# Mutating a nanobody against a Bacillus Spo0E family protein

The target was an aspartyl-phosphate phosphatase Spo0E family protein from Bacillus sp. B1-b2.

Target sequence: MAMFKNQAETDFYSNIDDILYEINKLQKELIFIVSQEGFNSSNAATVSQELDAYIMMYHIAKKDIHSLSLLREGE

Starting nanobody, numbered sequentially: QVQLVESGGGSVQAGGSLRLSCAASGYTISDEKNAWFRQAPGKGDERVAVIYAERGSTNYADSVKGRFTISQDNAKNTVYLQMNSLKPEDTALYYCASNVRIGLGTRTINWGQGTQVTVSS

Here is the predicted structure of the unmutated complex.
Amino acid sequence: MAMFKNQAETDFYSNIDDILYEINKLQKELIFIVSQEGFNSSNAATVSQELDAYIMMYHIAKKDIHSLSLLREGE
Amino acid sequence: QVQLVESGGGSVQAGGSLRLSCAASGYTISDEKNAWFRQAPGKGDERVAVIYAERGSTNYADSVKGRFTISQDNAKNTVYLQMNSLKPEDTALYYCASNVRIGLGTRTINWGQGTQVTVSS
């Protein structure tokens, strides 16, 4: 495995709203897949896992923004 | 499959300008996140600029704000970095990168080989 650059997916997002936009796209995709293939679809499971990862990124980013706001208030 | 090829680097005097190009193939640049990074000798990688055209968002490192502009030409599938008021501290290998969804649940982060920018005082 070549780990040539240590960049996270979050390096490509300017702000938390970009992450929310991706979440909305994945939610729409999941709804579409379920409508075509049913709730037991392996494709639906795959997209649901991807969506869970983005929801985690959102919560991490939101927590960091809150922490920064507290620091700025204490300055 | 995804390929990123940078060009436009070179040597320039301080205060000068350069425009870098990143020709992309294997994906549509307007659908994904694209960025410029740089690596100076003895330093780690620095995110210089990010563009997410679908969202209409850009972001810049503080060290380049007001001097550098990231943009793209969707018809040419090419990402640009306009670099003005160059300083010796901007000397680095500049490379473009993309975060591309190539299938359900599958993403890749892709890197070009880079183009050297050298700014002399």
């Amino acid at each position: 495995m070549a780990m040539f650059k240590n960049q996270a997916e979050t390096d490509f997002y300017s702000n938390i709203d970009d992450i929310l936009y991706e979440i909305n796209k994945l939610q729409k995709e999941l709804i579409f897949i379920v409508s075509q293939e049913g709730f037991n679809s392996s494709n639906a499971a795959t997209v649901s896992q991807e969506l869970d990862a983005y929801i985690m990124m959102y919560h991490i980013a939101k927590k960091d923004i809150h922490s920064l706001s507290l620091l700025r208030e204490g300055e | 499959q995804v390929q990123l090829v940078e060009s436009g680097g070179g040597s320039v005097q301080a205060g000068g300008s350069l425009r870098l190009s990143c020709a992309a193939s294997g994906y549509t640049i307007s659908d994904e996140k694209n960025a410029w990074f740089r690596q100076a000798p003895g330093k780690g990688d620095e995110r210089v600029a990010v563009i997410y055209a679908e969202r209409g968002s850009t972001n810049y490192a503080d060290s380049v704000k007001g001097r550098f502009t990231i943009s793209q030409d969707n018809a040419k599938n090419t990402v640009y970095l306009q670099m003005n008021s160059l300083k010796p501290e901007d000397t680095a290998l500049y490379y473009c990168a993309s975060n591309v969804r190539i299938g359900l649940g599958t993403r890749t982060i892709n890197w070009g080989q880079g183009t050297q920018v050298t700014v002399s005082s």

All structures and outcomes here came from computation, not from experiment.

## Glu54Trp/Ile109Arg

Glu54 in CDR2 formed a salt bridge with target Lys25 and lay against target Tyr21, hydrogen-bonding to it. Ile109 in CDR3 rested on target Glu9 and Phe12. This pair of mutations was predicted to underperform the starting design by a wide margin.

No reliable binding pose emerged. Tryptophan cannot keep the salt bridge, and arginine brings a charge next to a phenyl ring, so either could have been responsible.

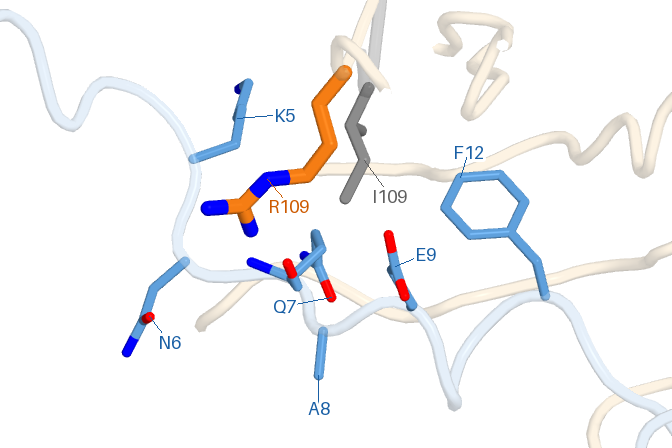
Ile109Arg laid onto the earlier design's pose, with the old side chain gray, the new one orange and target residues, including Glu9 and Phe12, blue. Here and below, any dashes link polar atoms that lie close in one sampled model; a bond that most other predictions lack is treated as absent in the text.

## Tyr52Phe/Leu104Ala

Tyr52 in CDR2 contacted target Asp18 and Tyr21 and hydrogen-bonded to target Glu22. Leu104 in CDR3 sat against target Ile33, Asn43 and Val47. The modelling indicated impaired binding relative to the starting design.

Phe52 kept the packing but lost the hydrogen bond, and Ala104 only grazed the target. Framework Tyr95 also lost contact with target Lys5. New hydrogen bonds to target Tyr13 and Ser14 apparently could not make up for the missing hydroxyl and nonpolar contact.

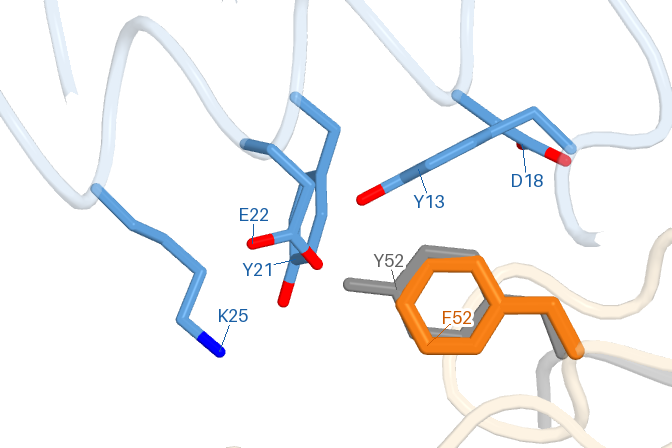
Tyr52Phe beside target Asp18, Tyr21 and Glu22.

## Glu54Asp/Ser98Thr/Arg101Tyr

Binder Glu54 engaged target Tyr21 and Lys25. In CDR3, Ser98 brushed target Phe12, while Arg101 formed salt bridges with target Glu29 and Glu50. The complex was predicted to be much looser than with the starting design.

The variant could not be placed with confidence. Removing a positive charge from between two carboxylates was a plausible cause, though the shorter aspartate or the branched threonine may have contributed.

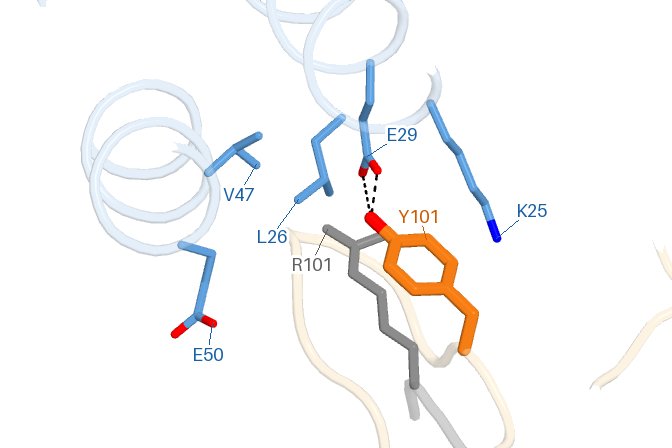
Arg101Tyr near target Glu29 and Glu50.

## Tyr52Leu/Ser57Arg

Both positions lie in CDR2, where Tyr52 met target Asp18, Tyr21 and Glu22, and Ser57 hydrogen-bonded to target Asp18. In the prediction, this variant looked like a far worse binder than the starting design.

There was no dependable pose to inspect. Arginine might seem a natural partner for an aspartate, but it may have been too long for the serine's place. Leucine also lacked the tyrosine's ring and hydroxyl.

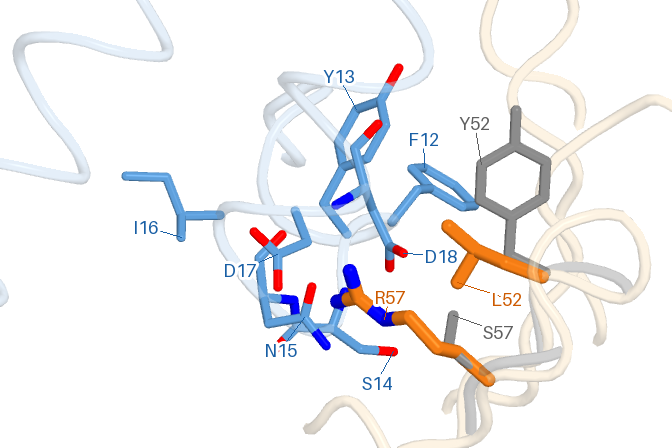
Tyr52Leu/Ser57Arg laid onto the earlier design's pose, near target Ser14, Asp17 and Asp18.

## Leu104Phe/Ile109Glu

In CDR3, Leu104 covered target Ile33, Asn43 and Val47, and Ile109 touched target Glu9 and Phe12. The expected effect on affinity, relative to the starting design, was strongly detrimental.

No convincing complex formed. Glu109 would put a negative charge beside target Glu9 while removing nonpolar contact with target Phe12, and the larger Phe104 may also have fitted poorly.

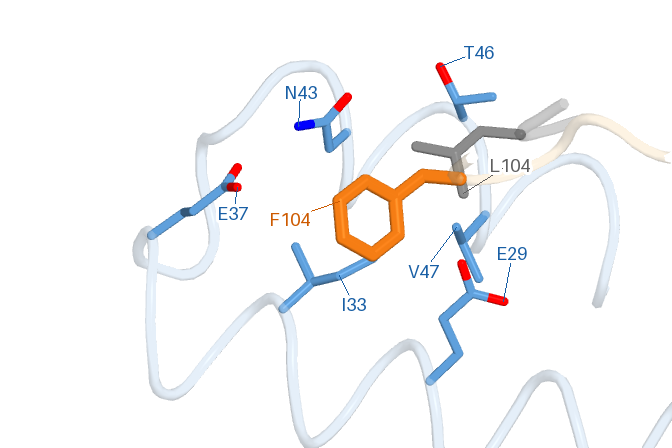
Leu104Phe among target Ile33, Asn43 and Val47.

## Asp31Thr/Lys33Pro/Thr108Glu

Lys33 in CDR1 lay against target Phe12 and Tyr13 and formed a salt bridge with target Glu22. Neither Asp31 in CDR1 nor Thr108 in CDR3 had a consistent target contact. This set was predicted to outperform the starting design, and it was carried forward as the best design so far.

Pro33 kept both aromatic contacts without the salt bridge, while Thr31 and Glu108 still made no lasting contact. Binder Tyr52 gained contact with target Tyr13, and binder Arg55 lost its packing against target Asp17. Proline may have stiffened CDR1 in a useful shape, but the contacts did not clearly explain the gain, and no mutation was tested alone.

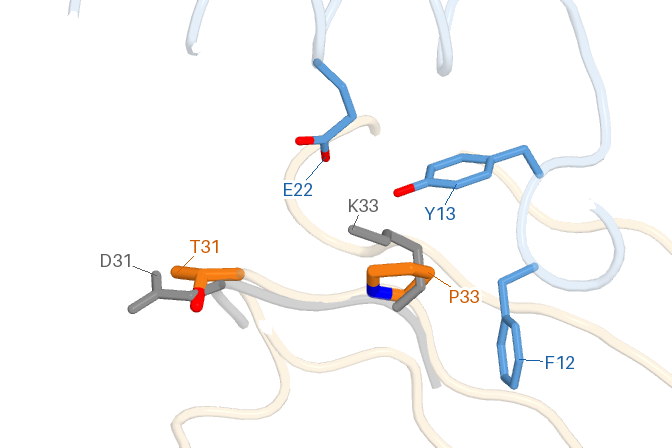
Lys33Pro/Asp31Thr with target Phe12, Tyr13 and Glu22.

## Thr31Ile/Thr58Phe/Ser98Asp

The newly introduced Thr31 had no regular partner on the target. Thr58 in CDR2 only skimmed target Ser14, as binder Ser98 did target Phe12. The calculation pointed to severely impaired binding compared with the best design so far.

No trustworthy pose was found, and such light contacts explained little. One possibility was that Asp98 put a poorly solvated charge at the base of CDR3 and disturbed the loop.

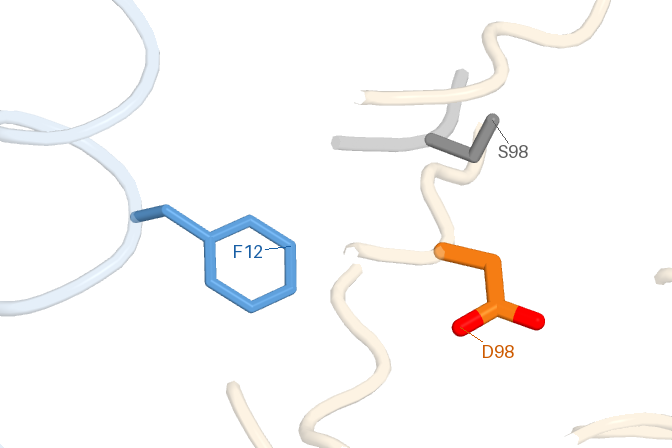
Ser98Asp near target Phe12.

## Glu32Gln/Asn99Leu

Glu32 in CDR1 made no persistent target contact, and Asn99 in CDR3 touched target Phe12. The modelled complex was likely tighter than with the best design so far, so both mutations were kept.

Leu99 reached target Glu9 and Tyr13 as well as Phe12, while Gln32 found no steady partner. Binder Arg101 lost its packing against target Glu50 but kept its salt bridges. Leucine probably suited the aromatic patch better than a polar amide did, although removing a negative charge near an acidic target could also have helped.

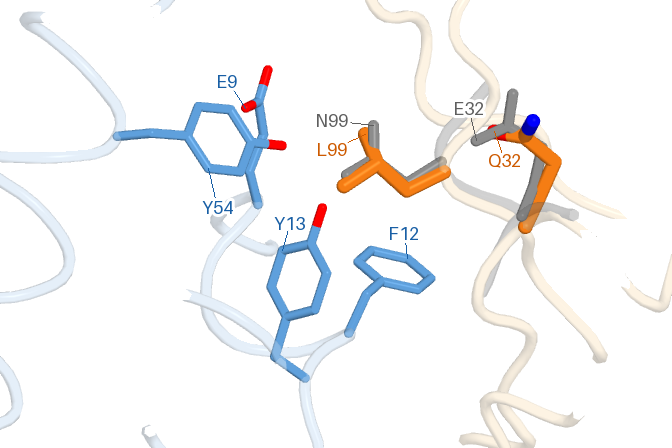
Asn99Leu/Glu32Gln with target Glu9, Phe12 and Tyr13.

## Leu99Gly/Arg101Lys

Binder Leu99 covered target Glu9, Phe12 and Tyr13, and binder Arg101 bridged target Glu29 and Glu50. Computationally, the variant looked like a much weaker binder than the best design so far.

Its pose was unresolved. Glycine would remove the side-chain packing and loosen the loop. Lysine keeps the charge, but it may not span two carboxylates as well as arginine's broad guanidinium group.

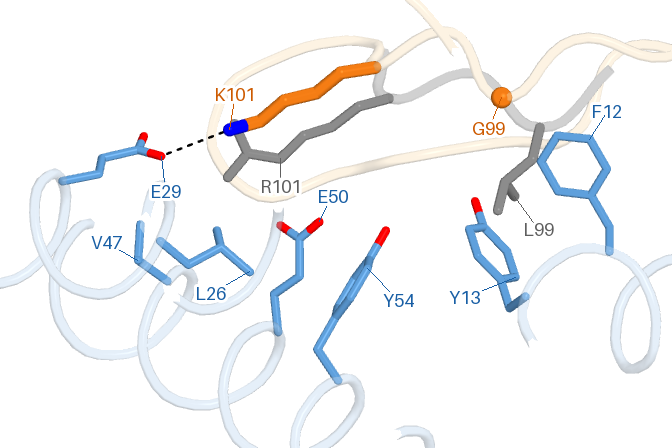
Leu99Gly/Arg101Lys with target Phe12, Tyr13, Glu29 and Glu50.

## Tyr52Asn/Ala97Met/Arg107Trp

Binder Tyr52 contacted target Tyr13, Asp18, Tyr21 and Glu22. In CDR3, Ala97 sat against target Phe12, while Arg107 formed salt bridges with target Glu22 and Glu50 and both touched and hydrogen-bonded to target Tyr54. The predicted effect on affinity was very harmful relative to the best design so far.

No credible pose resulted. Tryptophan could not replace the salt bridges, asparagine would cover less surface than tyrosine, and methionine may have crowded target Phe12.

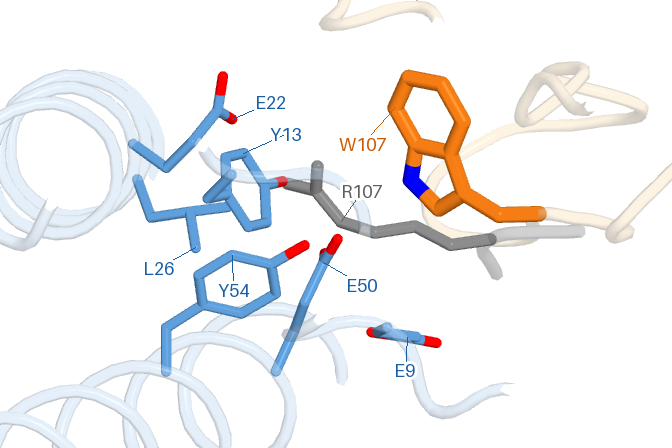
Arg107Trp laid onto the earlier design's pose, near target Glu22, Glu50 and Tyr54.

## Glu54Asp/Thr58Tyr/Arg107Tyr

Binder Glu54 met target Tyr21 and Lys25, binder Thr58 lightly touched target Ser14, and binder Arg107 linked target Glu22, Glu50 and Tyr54. This combination was predicted to fall far short of the best design so far.

The binding geometry was uncertain. Leaving the target's glutamates without arginine's charge was a likely cost, but it could not be separated from the CDR2 changes.

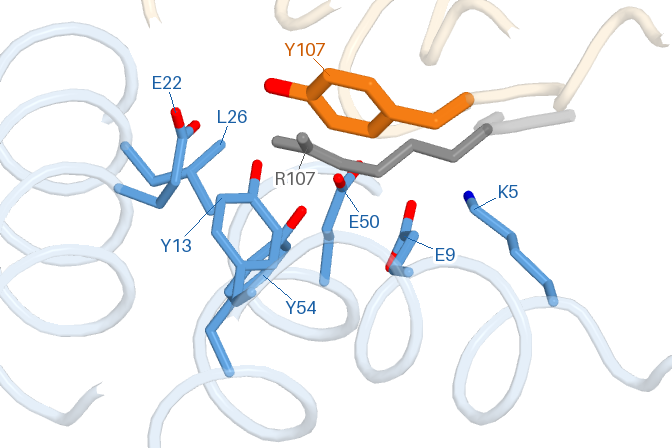
Arg107Tyr beside target Glu22, Glu50 and Tyr54.

## Tyr52Asn/Leu104Pro

Binder Tyr52 lay among target Tyr13, Asp18, Tyr21 and Glu22, and binder Leu104 rested on target Ile33, Asn43 and Val47. The model gave poorer binding than for the best design so far.

Asn52 scarcely reached target Asp18, and Pro104 retained only target Val47. Binder Arg107 picked up contact with target Glu9, but the smaller side chains probably left too much of both patches uncovered.

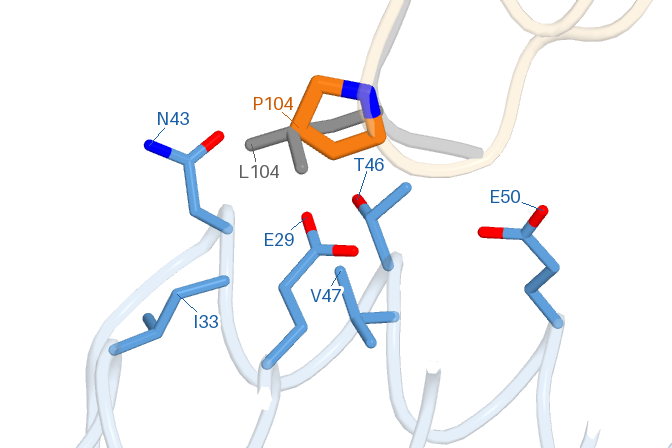
Leu104Pro near target Ile33, Asn43 and Val47.

## Arg101Phe/Leu104Trp/Ile109Leu

In CDR3, Arg101 paired with target Glu29 and Glu50, Leu104 occupied the patch around target Ile33, and Ile109 touched target Phe12. The complex was expected to be far looser than with the best design so far.

Trp104 contacted target Glu29, Phe32, Ile33 and Asn43, and Leu109 stayed on target Phe12, but Phe101 hardly met target Glu29. The backbone hydrogen bond of binder Gly105 moved from target Glu50 to Glu29. Binder Arg107 lost its salt bridge to target Glu50 and its packing against target Tyr54. The tryptophan's contacts apparently could not repay the disruption of this polar network.

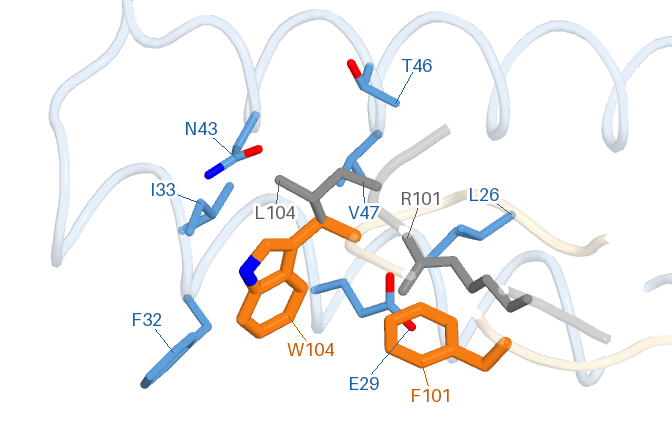
Leu104Trp/Arg101Phe with target Glu29, Phe32, Ile33 and Asn43.

## Tyr52Phe/Ser57Thr

In CDR2, Tyr52 hydrogen-bonded to target Glu22 in addition to its ring contacts, and Ser57 hydrogen-bonded to target Asp18. As modelled, this variant looked like a much poorer binder than the best design so far.

Although both mutations were conservative, no reliable pose remained. Both variants containing Phe52 fared worse, which suggested that the hydroxyl mattered, though neither isolated it. Threonine's extra methyl may also have hindered the bond to target Asp18.

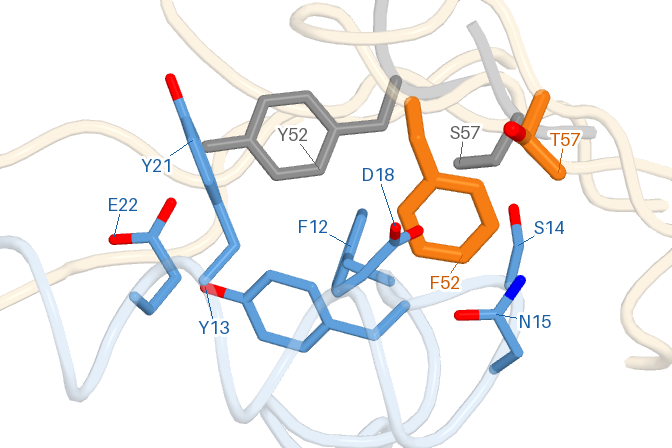
Tyr52Phe/Ser57Thr laid onto the earlier design's pose, beside target Asp18, Tyr21 and Glu22.

## Leu99Ile/Arg107Tyr

Binder Leu99 pressed against target Glu9, Phe12 and Tyr13, while binder Arg107 held target Glu22, Glu50 and Tyr54. The computed effect on affinity was a large loss against the best design so far.

The variant had no well-defined pose. As with the other aromatic replacements of Arg107, lost charge pairing was the likeliest explanation, though isoleucine's different branching may have added to it.

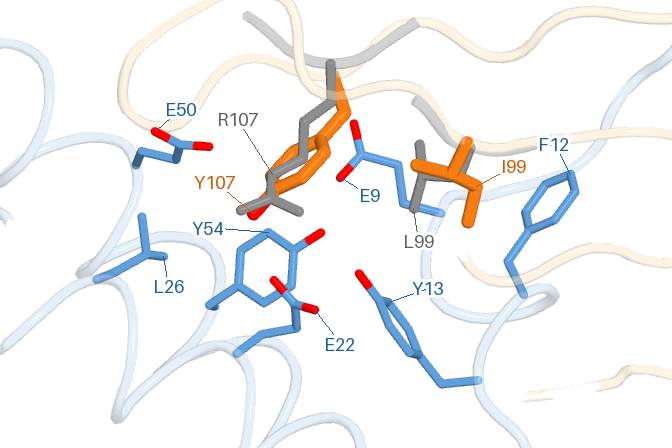
Arg107Tyr/Leu99Ile laid onto the earlier design's pose, with target Phe12, Glu22, Glu50 and Tyr54.

## Pro33Met/Tyr52Glu/Ala97Ile

Binder Pro33 touched target Phe12 and Tyr13, binder Ala97 touched target Phe12, and binder Tyr52 met target Tyr13, Asp18, Tyr21 and Glu22. These mutations were predicted to greatly underperform the best design so far.

No complex could be modelled with confidence. Glu52 would probably be repelled by target Asp18 and Glu22, and the bulkier Met33 and Ile97 may have left too little room for target Phe12.

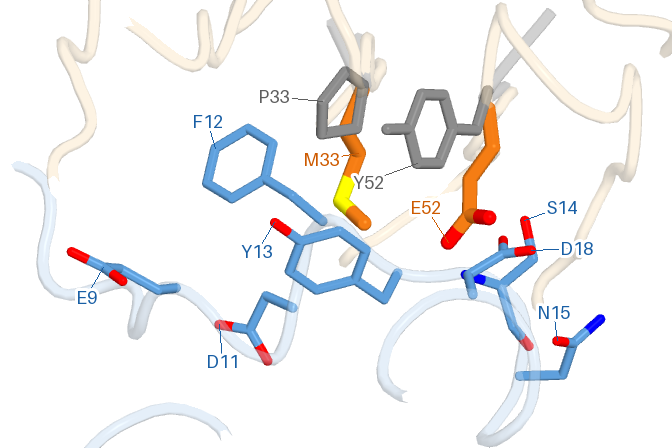
Tyr52Glu/Pro33Met laid onto the earlier design's pose, near target Phe12, Tyr13 and Asp18.

## The final design and what this target wants

The best design overall combined Asp31Thr/Lys33Pro/Thr108Glu with Glu32Gln/Asn99Leu. It was predicted to bind far better than the start, with moderate confidence in the modelled interface.

Final sequence: QVQLVESGGGSVQAGGSLRLSCAASGYTISTQPNAWFRQAPGKGDERVAVIYAERGSTNYADSVKGRFTISQDNAKNTVYLQMNSLKPEDTALYYCASLVRIGLGTREINWGQGTQVTVSS

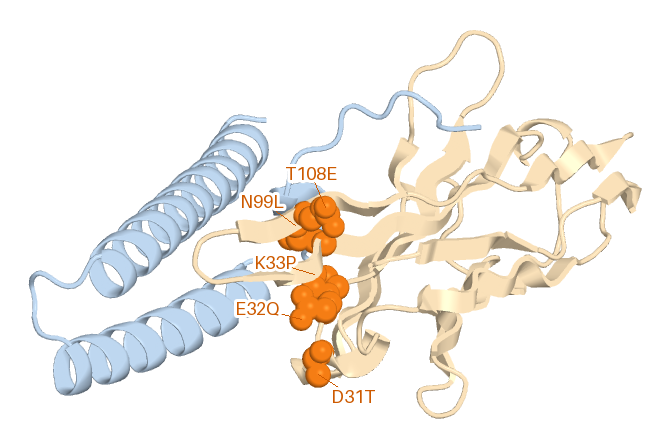
The whole final complex, with the target pale blue, the binder pale orange and the side chains that differ from the start as orange spheres.

Because mutations always came in groups, the preferences at single positions are inferences. Around target Phe12 and Tyr13, the predictions favored nonpolar binder side chains: Pro33, Leu99 and Ile109, with small Ala35 and Ala97 and support from Phe37 and Val50. For the target's acidic Glu22, Glu29 and Glu50, they favored arginines at binder positions 101 and 107. Beside these, binder Leu104 appeared well sized for target Ile33 and Val47, since variants with either smaller or larger residues there did worse.

Along the target helix from Asp18 to Lys25, the predictions favored keeping CDR2 intact, with a ring and hydroxyl at Tyr52, charge pairing at Glu54 and Arg55, and a small hydrogen-bonding side chain at Ser57. They disfavored variants that replaced either Arg101 or Arg107, altered Tyr52, enlarged Ala97, or put a charge at binder position 98 or 109 near target Phe12.